Engineer: The target is acyl carrier protein from Rothia: MSLDQLKELLASYLPQGSQDLDPFSSIFDAGLDSMGAFLLLDDLAAAGYQIEFTDFVAHPTLQFLREATA

The starting antibody Fv, numbered sequentially along each chain, is: VH: EVQLVESGGGLVQPGGSLKLSCAASGFNIRNLSVHWVRQASGKGLEWVGRIRSKILGYATAYAASMRGRLTISRDDSKNTAFLQMNSLKSDDTAMYYCVIIGYPQGSQWGQGTLVTVSS VL: DIVMTQSPLSLSVTPGEPASISCRSSQSVTWPLGLELLEWYLQKPGQSPQPLIYLASKRASGVPDRFSGSGSGTDFTLKIIRVEAEDAGTYYCMQSVEDPYTFGQGTRLEIK

Here is the predicted structure of the unmutated complex.
Amino acid sequence: MSLDQLKELLASYLPQGSQDLDPFSSIFDAGLDSMGAFLLLDDLAAAGYQIEFTDFVAHPTLQFLREATA
Amino acid sequence: EVQLVESGGGLVQPGGSLKLSCAASGFNIRNLSVHWVRQASGKGLEWVGRIRSKILGYATAYAASMRGRLTISRDDSKNTAFLQMNSLKSDDTAMYYCVIIGYPQGSQWGQGTLVTVSS
Amino acid sequence: DIVMTQSPLSLSVTPGEPASISCRSSQSVTWPLGLELLEWYLQKPGQSPQPLIYLASKRASGVPDRFSGSGSGTDFTLKIIRVEAEDAGTYYCMQSVEDPYTFGQGTRLEIK
């Protein structure tokens, strides 16, 4: 998935939206909480991308998600 | 439809080697760690090691009892992980399972493959 | 290594009655974001372990709602509100917070 596709998916889980997300910064620092992270990974699993929750918590960036969904 | 299938078990003499396979179907393992867990007959469960995904550098970890005698590897193009066991001892006799842990809806276990180490 | 201690080690329950199994860890199994990296499995005789609970309290897919998990830090409980005959087997807890991952010694549940 592209950065733009991932930002679109994230937009509803972030209080300030996803447009200004730096690909290497923590998405949790942008306001994603544990519920939002769980829902995001469920959305990605439904699209065919199984990602371990603890791996995302350890690497909580758009860059990680882009590599995991490539 | 989601399934893990272990193979490659059998009878081997002490000091021998075996390579176990863990084939996944119905899902893709490319972003998942693959764990190996064993169980001797009538005993509890013992974690023996794991290999992380490619984006996490294929990092491996092994139980201390197994360190130096195991190599865990994977081939994501075949959706398969492997457990190479060397210098096998009689107390390595067990059922060997591959396991996905941390999957969004809980873990996934294979049915196991039996390794018997006997002279 | 984190030692996982289960109690009781054996339990005999009349069908329809509740069961409760304790799991204690020698160190906290809490991960960032308040996640509890504690799982419960059921192993029926002659079968591989099957998942019941992950993240201490979330039911795995297809697990009936009579199973529930609770606890935090070092002290965890699995409850079955009405035991059925198919619940017989050995229950294991496991921590996945640090290598090596470790299991409790198991609790055998028998149905009277």

Analyst: Every structure and binding outcome here comes from computational prediction, not measurement.

Engineer: The first round swaps S to I at position 33, G to L at 102 and Y to W at 103 in VH, plus W to F at 31 in VL. What's the predicted effect on binding?

Analyst: Strongly positive, so this becomes the running best. In CDR-H3, Y103 rested against target Q50. W103 lies against target F38, L41, D42 and F53, hydrogen-bonding to D42 and the F38 backbone, while its own backbone bonds to Q50. VH L102 adds contact with Q50, and VH I33 keeps its backbone bond to E52 while also leaning on it. VL F31 covers T54 and V57 as tryptophan did. The indole seems suited to a greasy patch with polar edges, but the swaps share the credit.

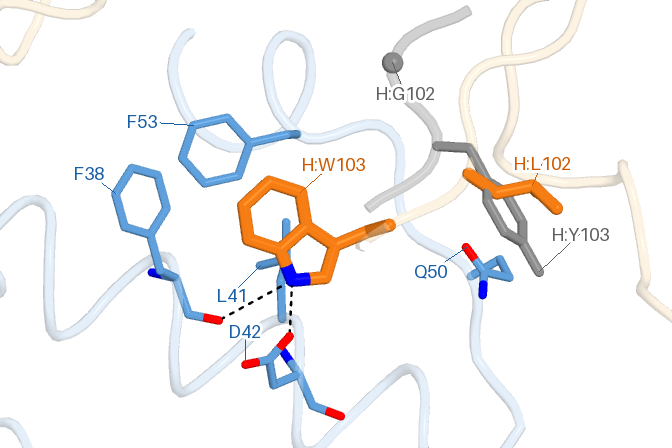
VH Y103W and G102L beside target F38, L41, D42, Q50 and F53, with old side chains gray, new ones orange and target residues blue. Dashes in these pictures mark polar contacts in a single prediction; only those that persist from model to model count as bonds in the text.

Engineer: Next come L to M at VH position 102 and, in VL, F to R at 31, P to D at 32 and L to I at 37. Is the target predicted to be bound less tightly?

Analyst: Yes, much less tightly, and the complex has no reliable placement. In CDR-L1, F31 and L37 lay against target T54, with F31 also covering V57. Charges at VL 31 and 32 may suit that uncharged surface poorly, though no single swap can be blamed.

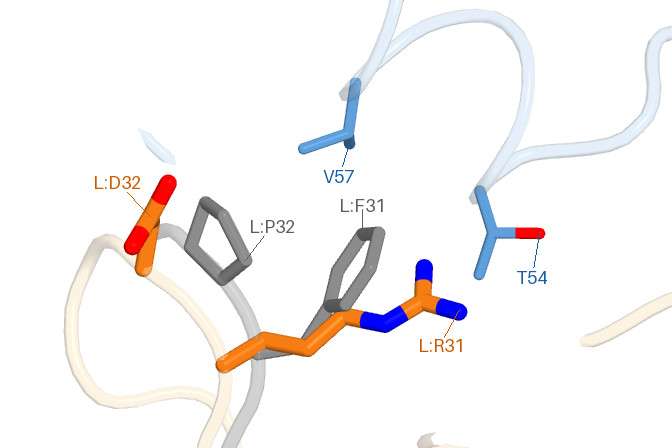
VL F31R and P32D near target T54 and V57, with the variant laid onto the earlier pose.

Engineer: In VH, take N to I at position 28, R to L at 52, I to T at 55 and L to N at 102. Does predicted recognition improve?

Analyst: No, it worsens sharply, leaving the binding geometry uncertain. In CDR-H2, R52 formed a salt bridge with target D55, and I55 nestled against F64, E67 and A68. Leucine cannot pair with an acid and threonine offers less hydrophobic surface, so both are plausible contributors.

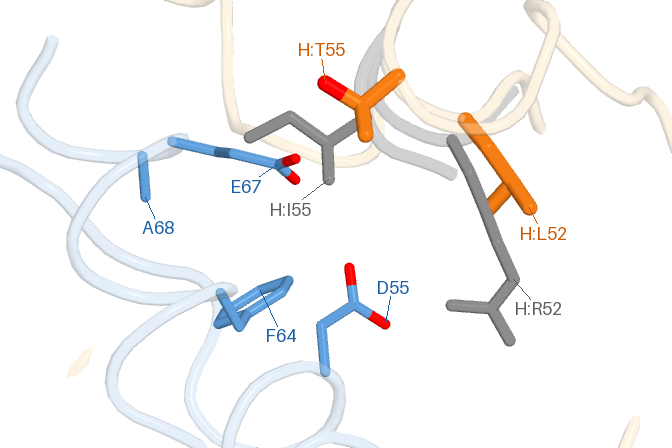
VH I55T and R52L near target D55, F64, E67 and A68, with the variant laid onto the earlier pose.

Engineer: How does E to D at VL position 98 fare against the running best?

Analyst: About equally in the prediction, and it isn't kept. Neither acid at this CDR-L3 position makes lasting contact with the target.

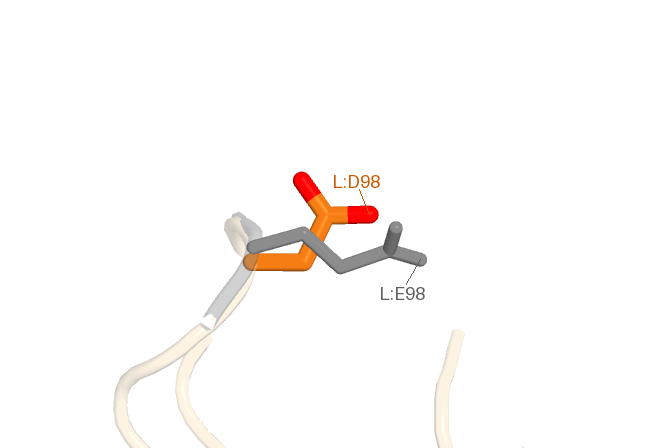
VL E98D, with no target residue close enough to draw.

Engineer: Consider L to N at position 102 and W to Y at 103 in VH, with F to G at 31 and P to L at 32 in VL. Is the modelled association less stable?

Analyst: Yes, less stable. VH Y103 touches target F38 and F53 but loses L41 and the tryptophan's hydrogen bonds. VL G31 gives up T54 and V57. VH N102 gains bonds to the I51 and F53 backbone, and VL L32 meets V57, but the gains apparently don't cover the losses.

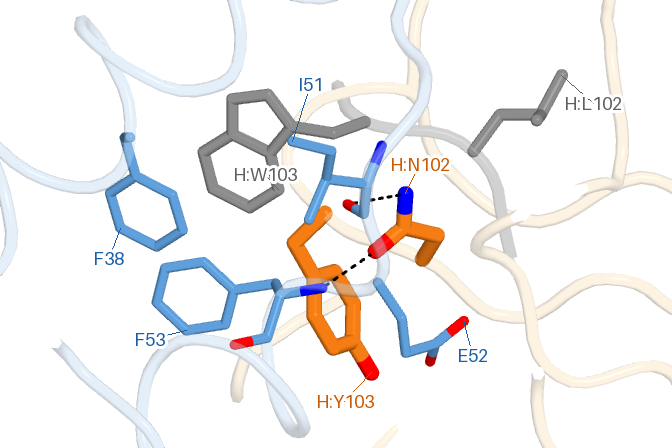
VH W103Y and L102N near target F38, I51, E52 and F53, with the old binder laid onto the new pose.

Engineer: Does L to E at VH position 56 make a better or a worse binder?

Analyst: A far worse one, as predicted. This CDR-H2 leucine sat against target D55 and H59. Glutamate loses H59 and puts a negative charge beside D55, so repulsion is the likely cause. VH W103 also loses its bond to D42.

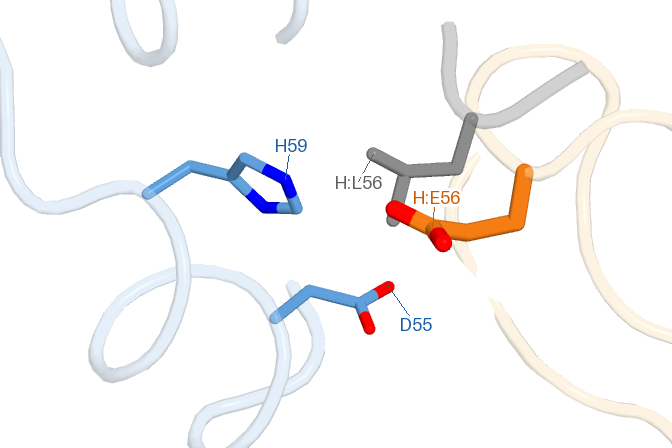
VH L56E beside target D55 and H59.

Engineer: What's the predicted effect of W to R at VH position 103?

Analyst: Negative. Arginine forms a salt bridge with target D42 and still reaches F38 and L41, but loses F53 and the bond to the F38 backbone. Charge pairing apparently cannot replace the broad ring.

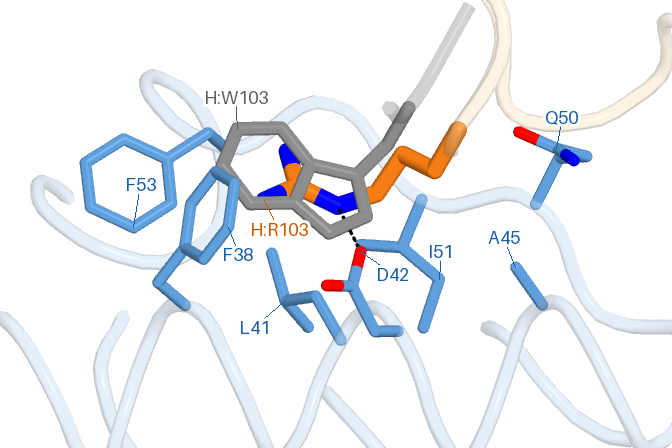
VH W103R among target F38, L41, D42, A45, Q50, I51 and F53.

Engineer: Should we expect looser binding after L to G at VH position 32?

Analyst: Yes, the prediction is far looser. This CDR-H1 leucine lay along target Q50, I51 and E52. Glycine holds none of them, and its neighbors VH N31 and I33 lose their backbone bonds to E52. The side chain probably both supplies contact and steadies the loop.

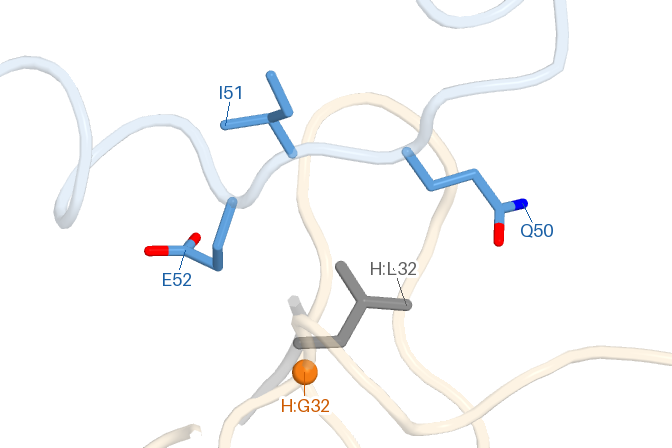
VH L32G beside target Q50, I51 and E52.

Engineer: Does P to G at VH position 104 improve computed recognition?

Analyst: No, it worsens. Proline only grazed target D42, so the lost contact explains little. Its rigidity may help position neighboring VH W103, which flexible glycine would do less well.

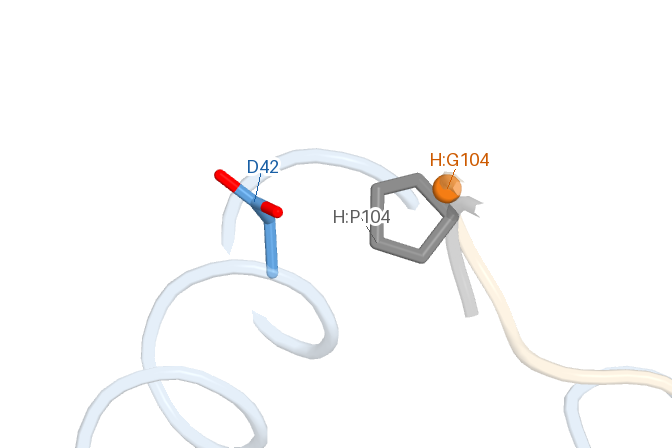
VH P104G near target D42.

Engineer: How does W to F at VH position 103 compare with the running best?

Analyst: It is predicted to fare worse. Phenylalanine touches only target Q50, leaving the patch around F38, L41, D42 and F53. It is smaller and lacks the indole NH donor, so being aromatic seems insufficient.

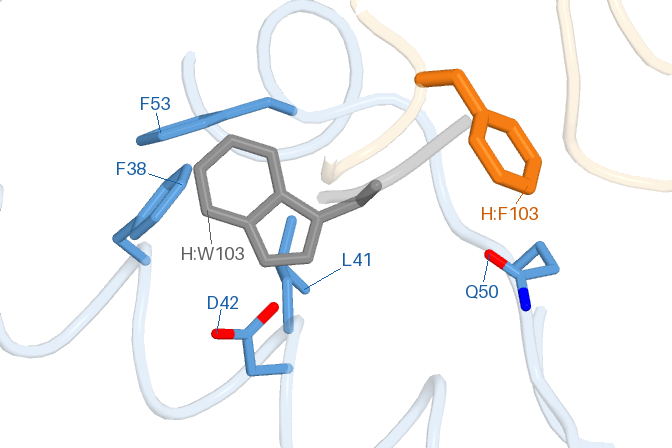
VH W103F with target F38, L41, D42, Q50 and F53.

Engineer: And does L in place of W at VH position 103 destabilize the modelled association?

Analyst: Yes, greatly. Leucine merely brushes target Q50, and VH L102 loses its contact there. Together, the single swaps at 103 suggest that this site rewards tryptophan's combination of reach, flat surface and hydrogen bonding.

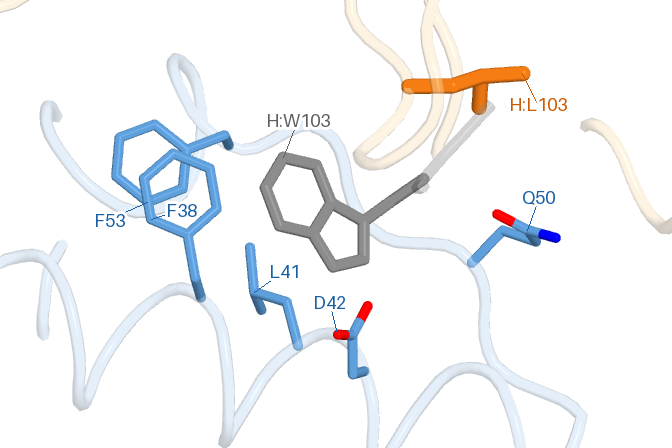
VH W103L with target F38, L41, D42, Q50 and F53.

Engineer: Is the binder better or worse with N to H at VH position 31?

Analyst: Far worse in the prediction, with no dependable arrangement on the target. This CDR-H1 asparagine touched target I51 and A68 and hydrogen-bonded to the backbone of A68 and E52. A bulkier ring may not fit there, but that is an inference from the old contacts.

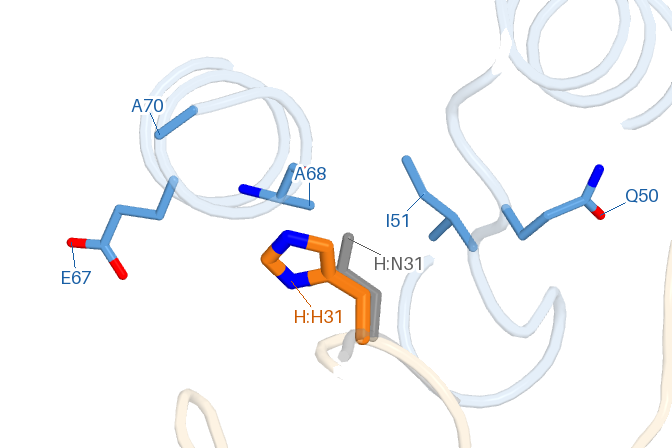
VH N31H near target Q50, I51, E67, A68 and A70.

Engineer: What does K to I at VL position 58 do to predicted binding?

Analyst: It strengthens it, giving a new running best. Both residues at this CDR-L2 position touch target F38, and a hydrophobic side chain plausibly suits that ring better than a charged one. Elsewhere, VH N31 trades its E52 backbone bond for one to Q50, and VH R30 loses its bond to A70.

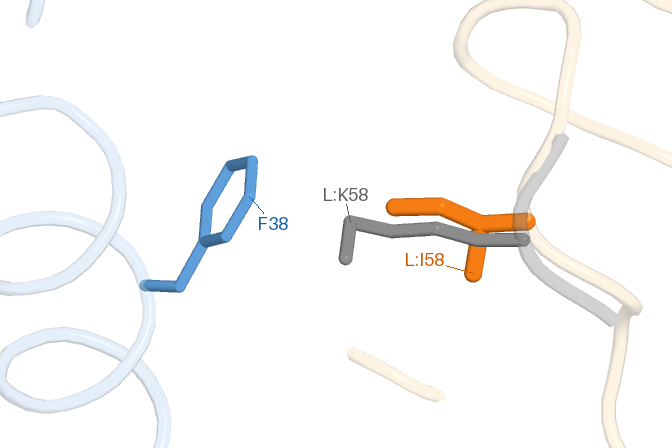
VL K58I beside target F38.

Engineer: Is the target expected to be held less tightly after Y to N at VL position 101?

Analyst: No, the prediction is tighter, and this swap carries forward too. Neither residue at this CDR-L3 position steadily touches the target, so the contacts don't explain the gain.

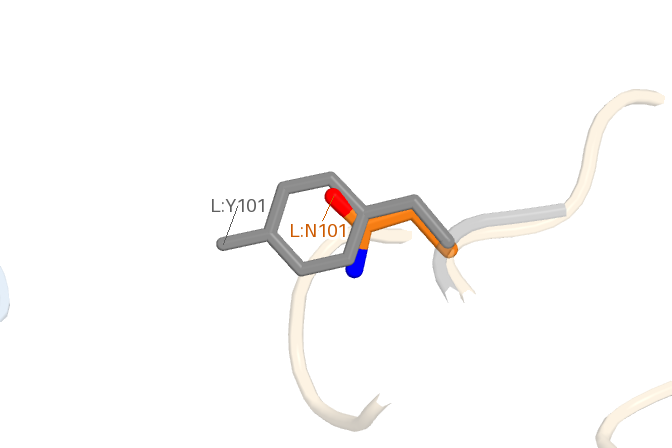
VL Y101N, with no target residue close enough to draw.

Engineer: Now take N to Y at position 28 and I to F at 33 in VH, with P to Y at 32 and L to I at 55 in VL. Does predicted recognition improve?

Analyst: No, it worsens greatly, and no trustworthy complex emerges. VH I33 sat against target E52, and VL L55 against F38 and F53. The added rings may crowd the interface, or isoleucine's branching may fit poorly, but these effects can't be separated.

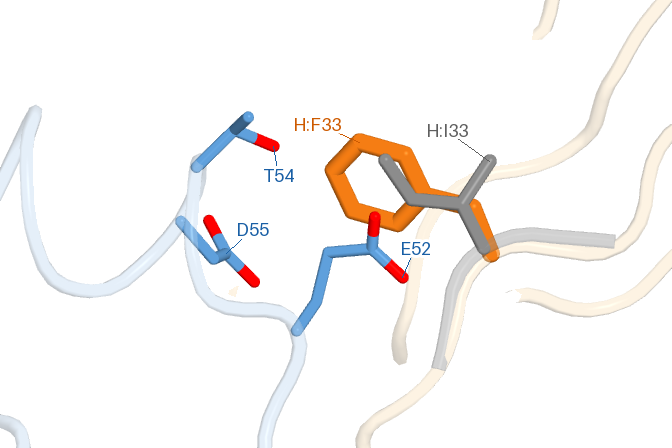
VH I33F near target E52, T54 and D55.

Engineer: How does L to H at VH position 102 fare?

Analyst: Worse than the running best, by prediction. Histidine meets target T54 instead of Q50, and VH W103 loses contact with F38 and L41. Disturbing that tryptophan probably outweighs the contacts gained in CDR-H1.

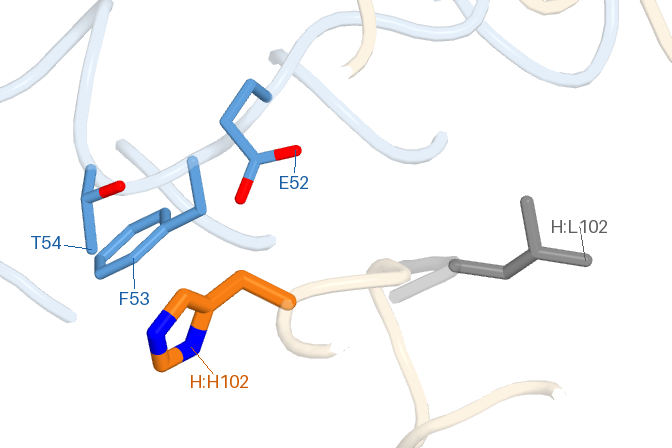
VH L102H near target E52, F53 and T54, with the old binder laid onto the new pose.

Engineer: Does F in place of L at VH position 56 make the modelled association less stable?

Analyst: No, stability is about the same, so leucine stays. Phenylalanine keeps target D55 and H59 and adds F64, while VH N31 loses I51. The position seems to accept extra hydrophobic bulk without benefiting from it.

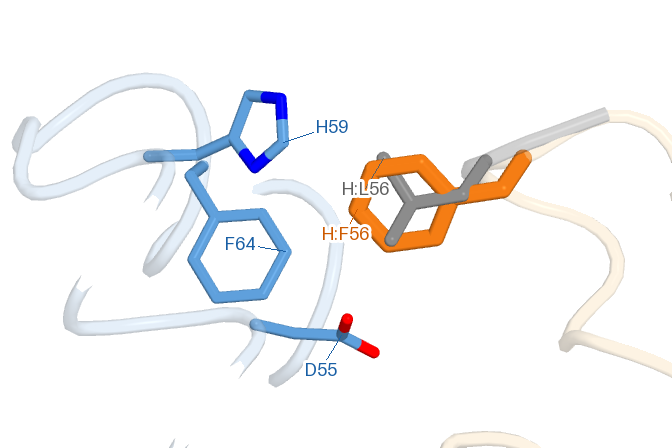
VH L56F beside target D55, H59 and F64.

Engineer: Which design is best overall?

Analyst: The one carrying VH S33I, G102L and Y103W with VL W31F, K58I and Y101N. It is predicted to bind far better than the start, with a confidently modelled interface.

Its sequence is: VH: EVQLVESGGGLVQPGGSLKLSCAASGFNIRNLIVHWVRQASGKGLEWVGRIRSKILGYATAYAASMRGRLTISRDDSKNTAFLQMNSLKSDDTAMYYCVIILWPQGSQWGQGTLVTVSS VL: DIVMTQSPLSLSVTPGEPASISCRSSQSVTFPLGLELLEWYLQKPGQSPQPLIYLASIRASGVPDRFSGSGSGTDFTLKIIRVEAEDAGTYYCMQSVEDPNTFGQGTRLEIK

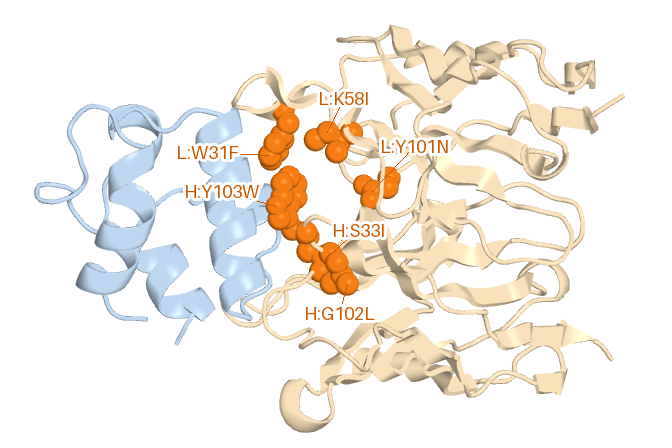
The final complex, with the target pale blue, the binder pale orange and side chains that differ from the start as orange spheres.

Engineer: What does this target want from a binder?

Analyst: The predictions favor hydrophobic cover with well-placed hydrogen bonds. Tryptophan at VH 103 spans target F38, L41 and F53 and bonds to D42, with leucine at 102 and proline at 104 preferred beside it. VL L35, L55 and I58 extend the cover over F38. Along target Q50 to E52, the predictions favor compact asparagine at VH 31 and leucine at 32. Beside target D55, VH 56 suits leucine or phenylalanine.

The best design also keeps the salt bridge from VH R52 to D55, VH I55 against F64 and VL F31 over T54 and V57, though these change only in groups. The predictions argue against an acid at VH 56, glycine at VH 32 or 104, histidine at VH 31 or 102, and trading the VH 103 tryptophan for arginine, phenylalanine or leucine.